Design review of a minibinder for a Diaphorobacter SCP2 domain

The binder covers an exposed strand edge and the neighboring helices of an SCP2 sterol-binding domain-containing protein from Diaphorobacter, a surface that mixes aromatic, polar and charged side chains. Nothing here has been assayed: all structures and all effects on binding are a model's predictions.

Target sequence: MEQDSLLRIFESIPEHVNRNAHLVHRGRYMNARLKISLADVPYLMEIRDGKIAQLTRTFPLFQTTDLVISAGSDAWAALWEKFPKAGWHDIFALHKRGAMQIEGESQVLFSNLQYLKDVLNTPRLRHGA

Starting binder, 74 residues: GRRIRLNEEEVKAFFREQFPGMSYRELKRRAEAFARAGKTEEQVREYLEPKRKDFKEEDYNILVNIFLFLWQQQ

Co-folded model of the target and the binder:
């Protein structure tokens, strides 16, 4: 998958999440800032009450974040396939194989993990789901 | 809260802080057994569902997600 296509796919996440009232409700207690990197392209994602309030490629100097998630283009592309292969289908699976790094506040991560997985999986919706 | 780079040693430390009355060794042993038995994520969640009433919602979610991490590392 070309890098520019991957970035456009990722940038669709706020629309997919914010239009999904059930997903927003499940995440309603999450208020966090995330650094999410697609290869060498970092994004700041701000979640407020389960909505994606901001997604930008610009970081203010000294911007703090609660979670940091980093992976190469191949890992994100594999995660977002219509039928992801076993071992490439889940952020913990990607982490196990060394394809994704996950860092940050343990309570934020483990309290909100299923919501976060669903947020990061919304690009699969482009396949007509 | 505890800031970690995700790995088992850091998850163990977080678990012990969050659930001081519980055995990490036993949790890990059970997760490993589920992995060796080829259990699916759905089956893992079914096993854990009865424990929901023993915890506040946030603590239950943390416990489930730590178990899933350990199960998936096998």
């Amino acid at each position: 998958m070309e890098q520019d296509s991957l970035l456009r796919i990722f940038e669709s996440i706020p629309e997919h999440v914010n239009r999904n009232a059930h997903l927003v409700h499940r995440g309603r207690y999450m208020n966090a800032r995330l650094k999410i990197s697609l290869a060498d392209v970092p994004y700041l994602m701000e979640i407020r009450d389960g909505k994606i309030a901001q997604l930008t490629r610009t970081f203010p100097l000294f911007q703090t974040t609660d979670l940091v998630i980093s992976a190469g283009s191949d890992a994100w592309a594999a995660l977002w396939e219509k039928f992801p292969k076993a071992g490439w289908h889940d952020i913990f699976a990607l982490h196990k194989r060394g394809a994704m790094q996950i860092e940050g506040e343990s309570q934020v991560l483990f309290s909100n993990l299923q919501y976060l997985k669903d947020v990061l999986n919304t690009p699969r919706l482009r396949h007509g789901a | 809260g505890r800031r970690i780079r995700l790995n088992e040693e850091e998850v163990k430390a977080f678990f012990r802080e969050q659930f001081p009355g519980m055995s990490y060794r036993e949790l890990k042993r059970r997760a490993e057994a589920f992995a060796r038995a080829g259990k699916t994520e759905e089956q893992v969640r079914e096993y854990l569902e009865p424990k929901r009433k023993d915890f506040k919602e946030e603590d239950y979610n943390i416990l489930v997600n730590i178990f899933l991490f350990l199960w998936q590392q096998q």

The binder's first strand pairs with the target's strand around Gly104, while its fourth helix lies across target Phe92 and Phe110. Each round mutates the incumbent, meaning the best binder so far.

Round 1 makes Phe69Ala in the fourth helix, where the ring packs against target Phe92. Predicted binding deteriorates sharply against the incumbent. The variant has no reliable docked position, probably because a methyl group cannot fill the space the ring leaves.

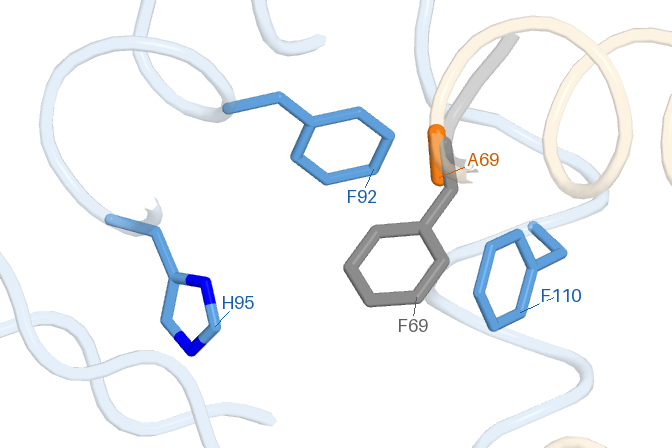
Phe69Ala on the earlier pose near target Phe92, His95 and Phe110, with the old side chain gray, the new orange and target residues blue. Throughout, dashed lines are the polar contacts of just the one model drawn; the text follows the consensus of the predictions, so the two can differ.

Round 2 combines Leu6Gln and Ile62Thr. Leu6, just past the binder's strand, touches target Phe92, His95 and Ile102; Ile62, in the fourth helix, touches target Phe110 and Ser111. Afterward, predicted affinity is far lower. No convincing complex forms. Both mutations put polar groups into greasy contacts, so either could be responsible.

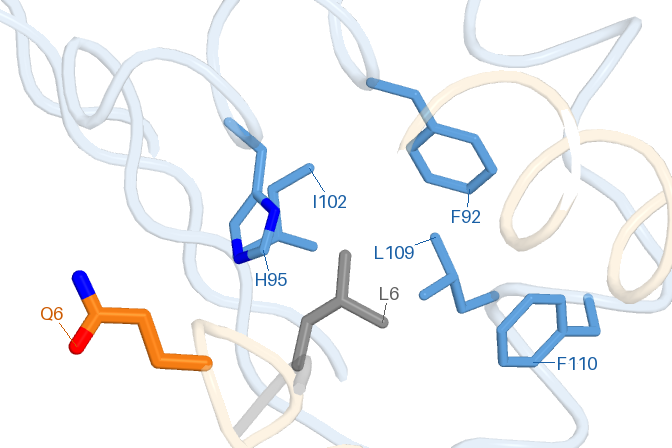
Leu6Gln on the earlier pose, among target Phe92, His95, Ile102, Leu109 and Phe110.

Round 3 makes Arg2Met and Gln73Met, at opposite ends of the binder. Arg2 hydrogen-bonds through its backbone to target Ser106, and Gln73 rests on target Lys96. Together they tighten predicted binding, and the variant becomes the incumbent. Met2 keeps the backbone bonds, while Met73 also reaches target Phe92. That added nonpolar contact is a plausible cause, though neither mutation is tested alone.

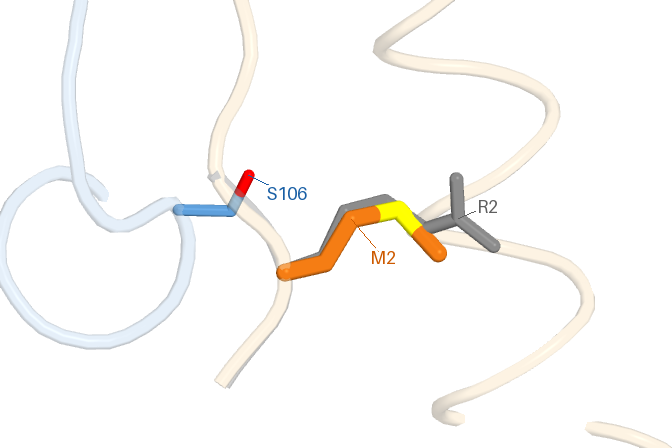
Arg2Met beside target Ser106.

Round 4 brings Ile4Leu and Leu6Arg. Ile4 pairs with target Gly104 and touches target Ser106, while Leu6 sits against target Phe92, His95 and Ile102. The pair is likely a major setback. Neither new residue holds a stable contact, and binder Met2 and Arg3 lose hydrogen bonds too. A charge in the nonpolar Leu6 site may pry the strand loose.

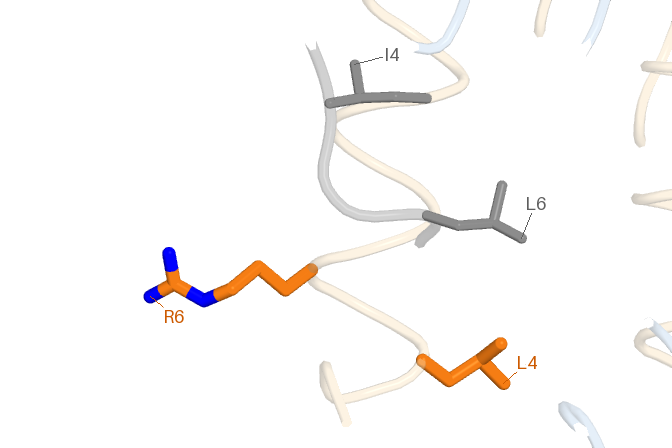
Ile4Leu and Leu6Arg, with the old binder laid onto the new pose.

Round 5 makes Glu41Phe and Asn65Ile. Glu41, in the third helix, grazes target Gln114; Asn65, in the fourth, hydrogen-bonds to the backbone of target Phe110 and touches target Leu113. Modelled binding falls far below the incumbent's. The docking becomes uncertain. Isoleucine cannot supply that hydrogen bond, though the new phenylalanine may share the blame.

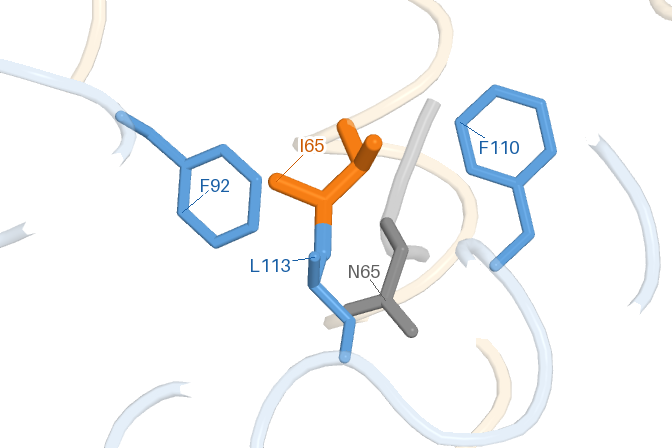
Asn65Ile near target Phe92, Phe110 and Leu113.

Round 6 pairs Ile4Met, at the strand position facing target Gly104 and Ser106, with Gln18Arg, where the first helix brushes target Gln107. Predicted affinity is about the same, and the incumbent stays. Met4 retains the backbone pairing but leaves target Ser106, Arg18 hydrogen-bonds to target Gln107, and binder Glu58 loses target Ser111. Gains and losses may cancel.

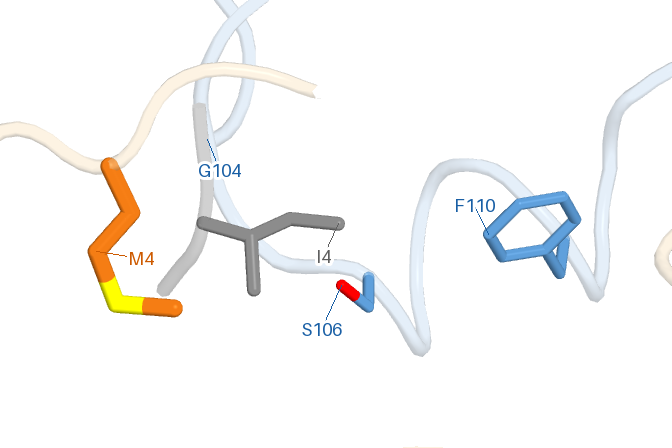
Ile4Met near target Gly104, Ser106 and Phe110.

Round 7 makes Arg3Leu and Glu58Asn. On the strand, Arg3 forms a salt bridge with target Glu105 and bonds to the backbone of target Thr65; in the fourth helix, Glu58 hydrogen-bonds to target Gln107 and Ser111. The mutations loosen predicted binding. Leu3 merely packs against target Asp66 and Gly104, Asn58 hardly reaches its partners, and binder Met2 releases target Serine106. The lost polar contacts probably explain the decline.

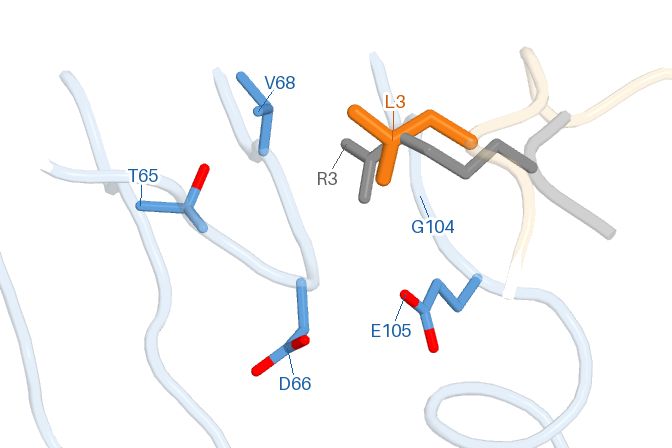
Arg3Leu near target Thr65, Asp66, Gly104 and Glu105.

Round 8 tries Phe69His, again replacing the ring against target Phe92. This is likely a severe setback. No dependable pose emerges, suggesting that a smaller, more polar ring cannot stand in for phenylalanine.

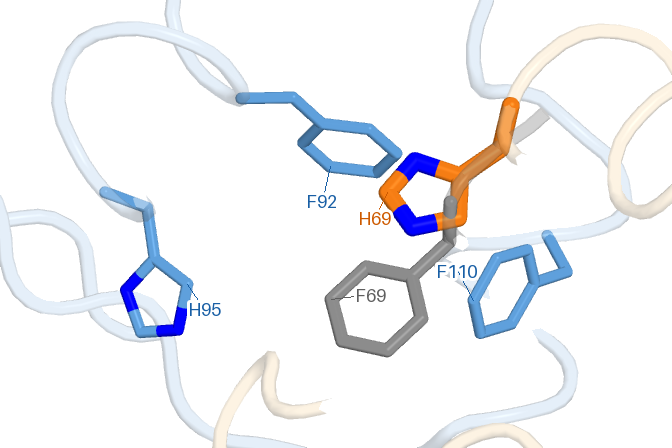
Phe69His near target Phe92, His95 and Phe110.

Round 9 makes Leu68Val, at a fourth-helix position with no lasting target contact. Predicted binding improves greatly, giving a new incumbent. Val68 also stays clear of the target. Elsewhere, binder Leu6 gains target Phe110, and binder Glu41 forms a salt bridge with target Lys117 while approaching the like-charged target Asp90. The smaller side chain may let the helices settle differently, but the contacts do not clearly explain so large a gain.

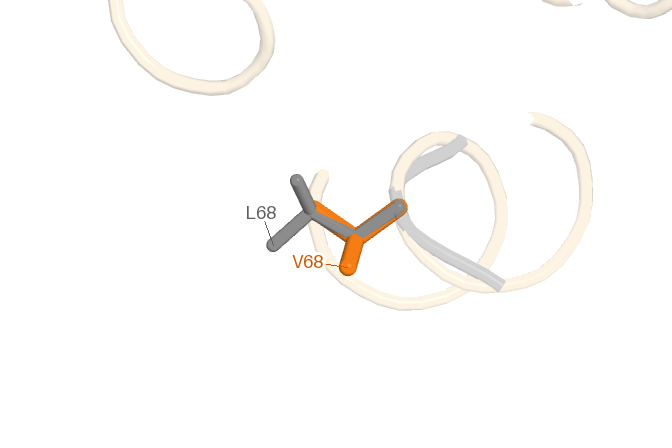
Leu68Val in the binder.

Round 10 combines Arg3Lys and Phe69Ile, replacing the partners of target Glu105 and Phe92, respectively. Computed affinity is much lower. The binder finds no trustworthy placement. Lysine keeps the charge, so the earlier results make the missing ring the stronger suspect.

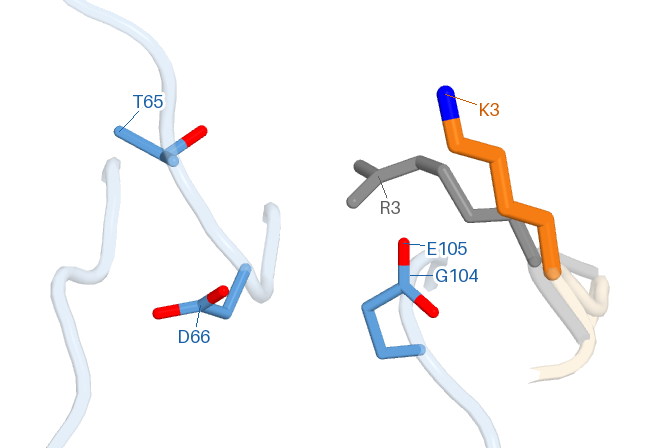
Arg3Lys near target Thr65, Asp66, Gly104 and Glu105.

Round 11 makes Ile62Leu and Phe69Tyr, where the fourth helix meets target Phe110, Ser111 and Phe92. Built into the incumbent, they greatly weaken predicted binding. Yet Leu62 keeps its contacts, and Tyr69 touches both target phenylalanines. The contacts offer little explanation; altered branching or an awkwardly placed hydroxyl could be responsible.

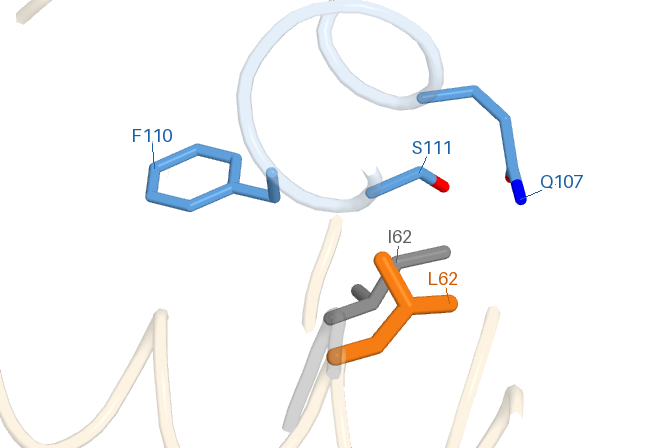
Ile62Leu beside target Gln107, Phe110 and Ser111.

Round 12 brings Glu58Gln and Asn65His. Glu58 touches target Gln107 and Ser111, and Asn65 bonds to the backbone of target Phe110. The pair is likely a wash and is not kept. Gln58 makes only glancing contact, but His65 preserves both the hydrogen bond and the packing, presumably because histidine, unlike isoleucine, has a side-chain donor.

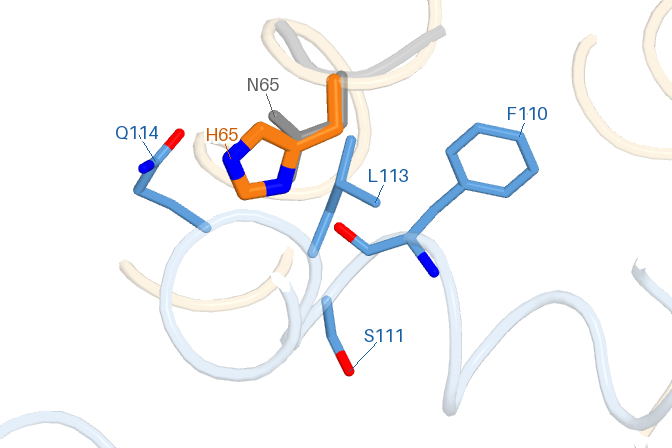
Asn65His near target Phe110, Ser111, Leu113 and Gln114.

Round 13 makes Arg3Met and Ile4Val, on the strand facing target Thr65, Gly104, Glu105 and Ser106. Predicted binding deteriorates against the incumbent. Met3 packs along target Leu67, Val68, Glu103 and Gly104, and Val4 keeps only the backbone pairing. As in round 7, binder Met2 releases target Ser106, hinting that arginine's polar contacts steady this end of the strand.

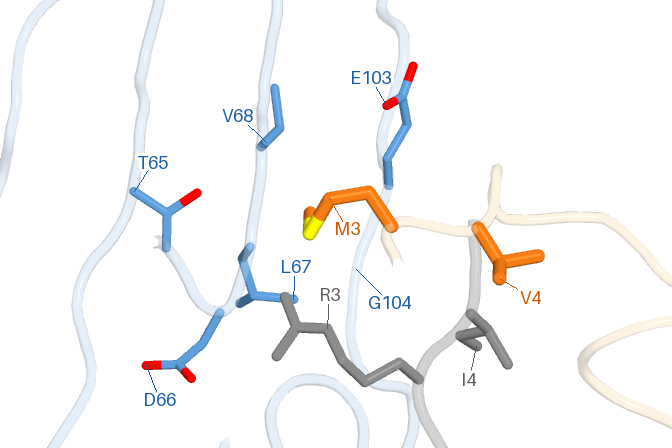
Arg3Met and Ile4Val near target Thr65, Asp66, Glu103 and Gly104, with the old binder laid onto the new pose.

Round 14 pairs Arg5Tyr and Phe14Ser. Arg5, on the strand, rests on target Glu103; Phe14, in the first helix, touches target Ser106, Gln107 and Phe110. Predicted affinity is higher, and this variant takes over as incumbent. Tyr5 still lies on target Glu103, Ser14 hydrogen-bonds to target Ser106, and binder Ile62 gains target Gln107. A small hydroxyl may suit this partly polar spot, though the credit cannot be divided.

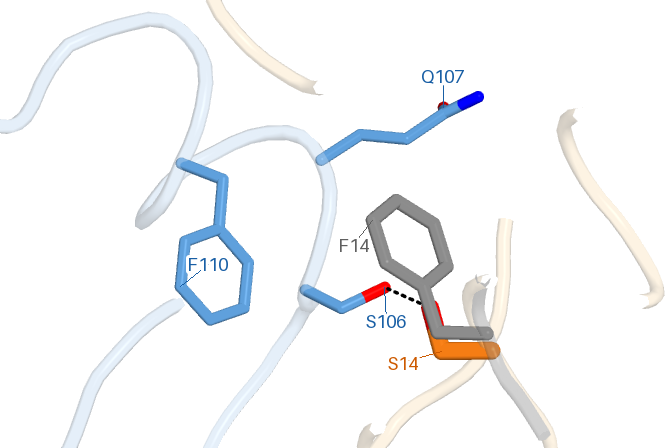
Phe14Ser near target Ser106, Gln107 and Phe110.

Round 15 makes Glu41Arg and Glu58Ala. Glu41 lies between target Asp90 and Lys117, and Glu58 rests on target Ser111. The mutations loosen predicted binding drastically. No credible complex results. Reversing the charge could turn the salt bridge with target Lys117 into repulsion, though trimming Glu58 may also contribute.

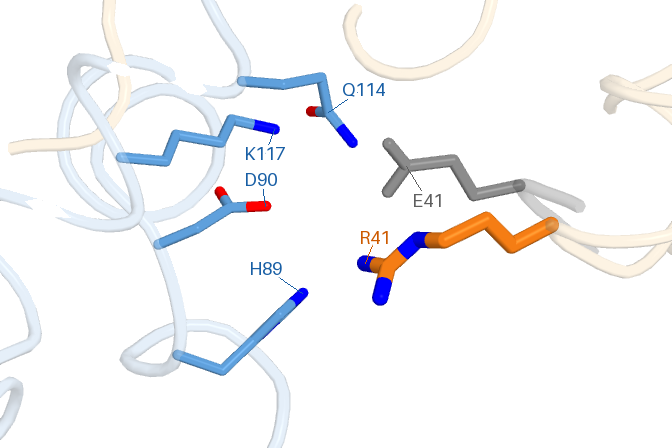
Glu41Arg on the earlier pose, near target His89, Asp90, Gln114 and Lys117.

Round 16 combines Met2Glu and Ile62Leu. Met2 bonds through its backbone to target Ser106, and Ile62 touches target Gln107, Phe110 and Ser111. The combination is likely a large setback. The pose is again unresolved. Leu62 features in two poor variants, but an acid placed near target Glu105 is also suspect.

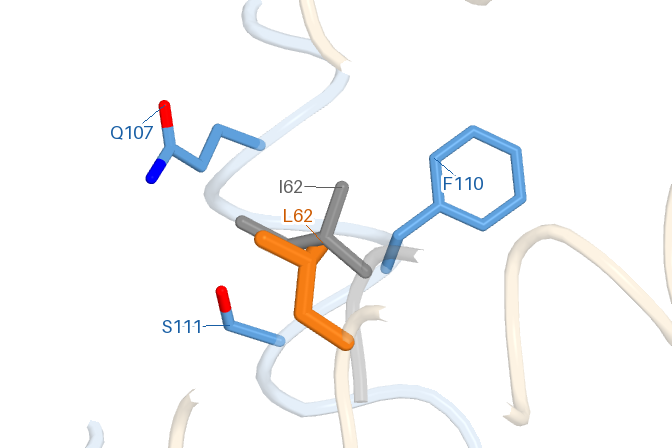
Ile62Leu near target Gln107, Phe110 and Ser111.

The best design is the round 14 incumbent, carrying Arg2Met, Arg5Tyr, Phe14Ser, Leu68Val and Gln73Met. Its interface is confidently modelled, and its predicted binding is far better than the starting binder's.

Final binder: GMRIYLNEEEVKASFREQFPGMSYRELKRRAEAFARAGKTEEQVREYLEPKRKDFKEEDYNILVNIFVFLWQMQ

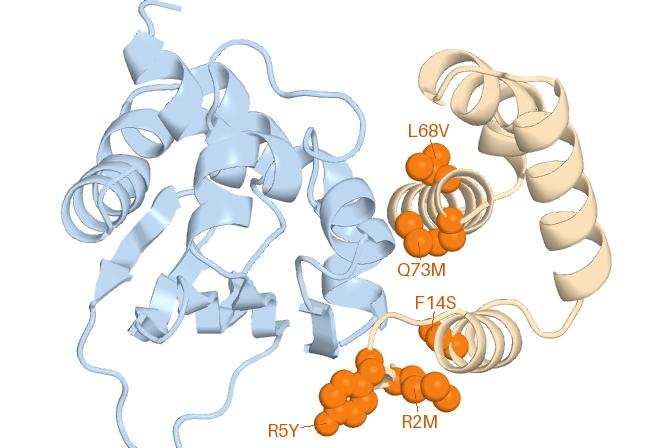
The final complex, with the target pale blue, the binder pale orange and side chains that differ from the start as orange spheres.

The predictions favor a nonpolar center over target Phe92 and Phe110, supplied by binder Leu6, Ile62 and Phe69 and extended by Met73. Phe69 has the firmest evidence, since alanine and histidine each fare badly alone. Variants with polar residues at binder position 6, or threonine or leucine at 62, also fare badly, though always alongside a second mutation.

Around that center, the predictions favor backbone pairing with target Ile102, Gly104 and Ser106, binder Arg3 facing target Glu103 and Glu105, a hydrogen-bond donor at binder position 65, and binder Glu41 near target Lys117. They also favor keeping binder Tyr5 and Ser14 together, and retaining Val68, which helps without touching the target. The changes to avoid are those that shrink the center or add polarity to it, or that trade the salt bridges and the position 65 donor for greasy contact.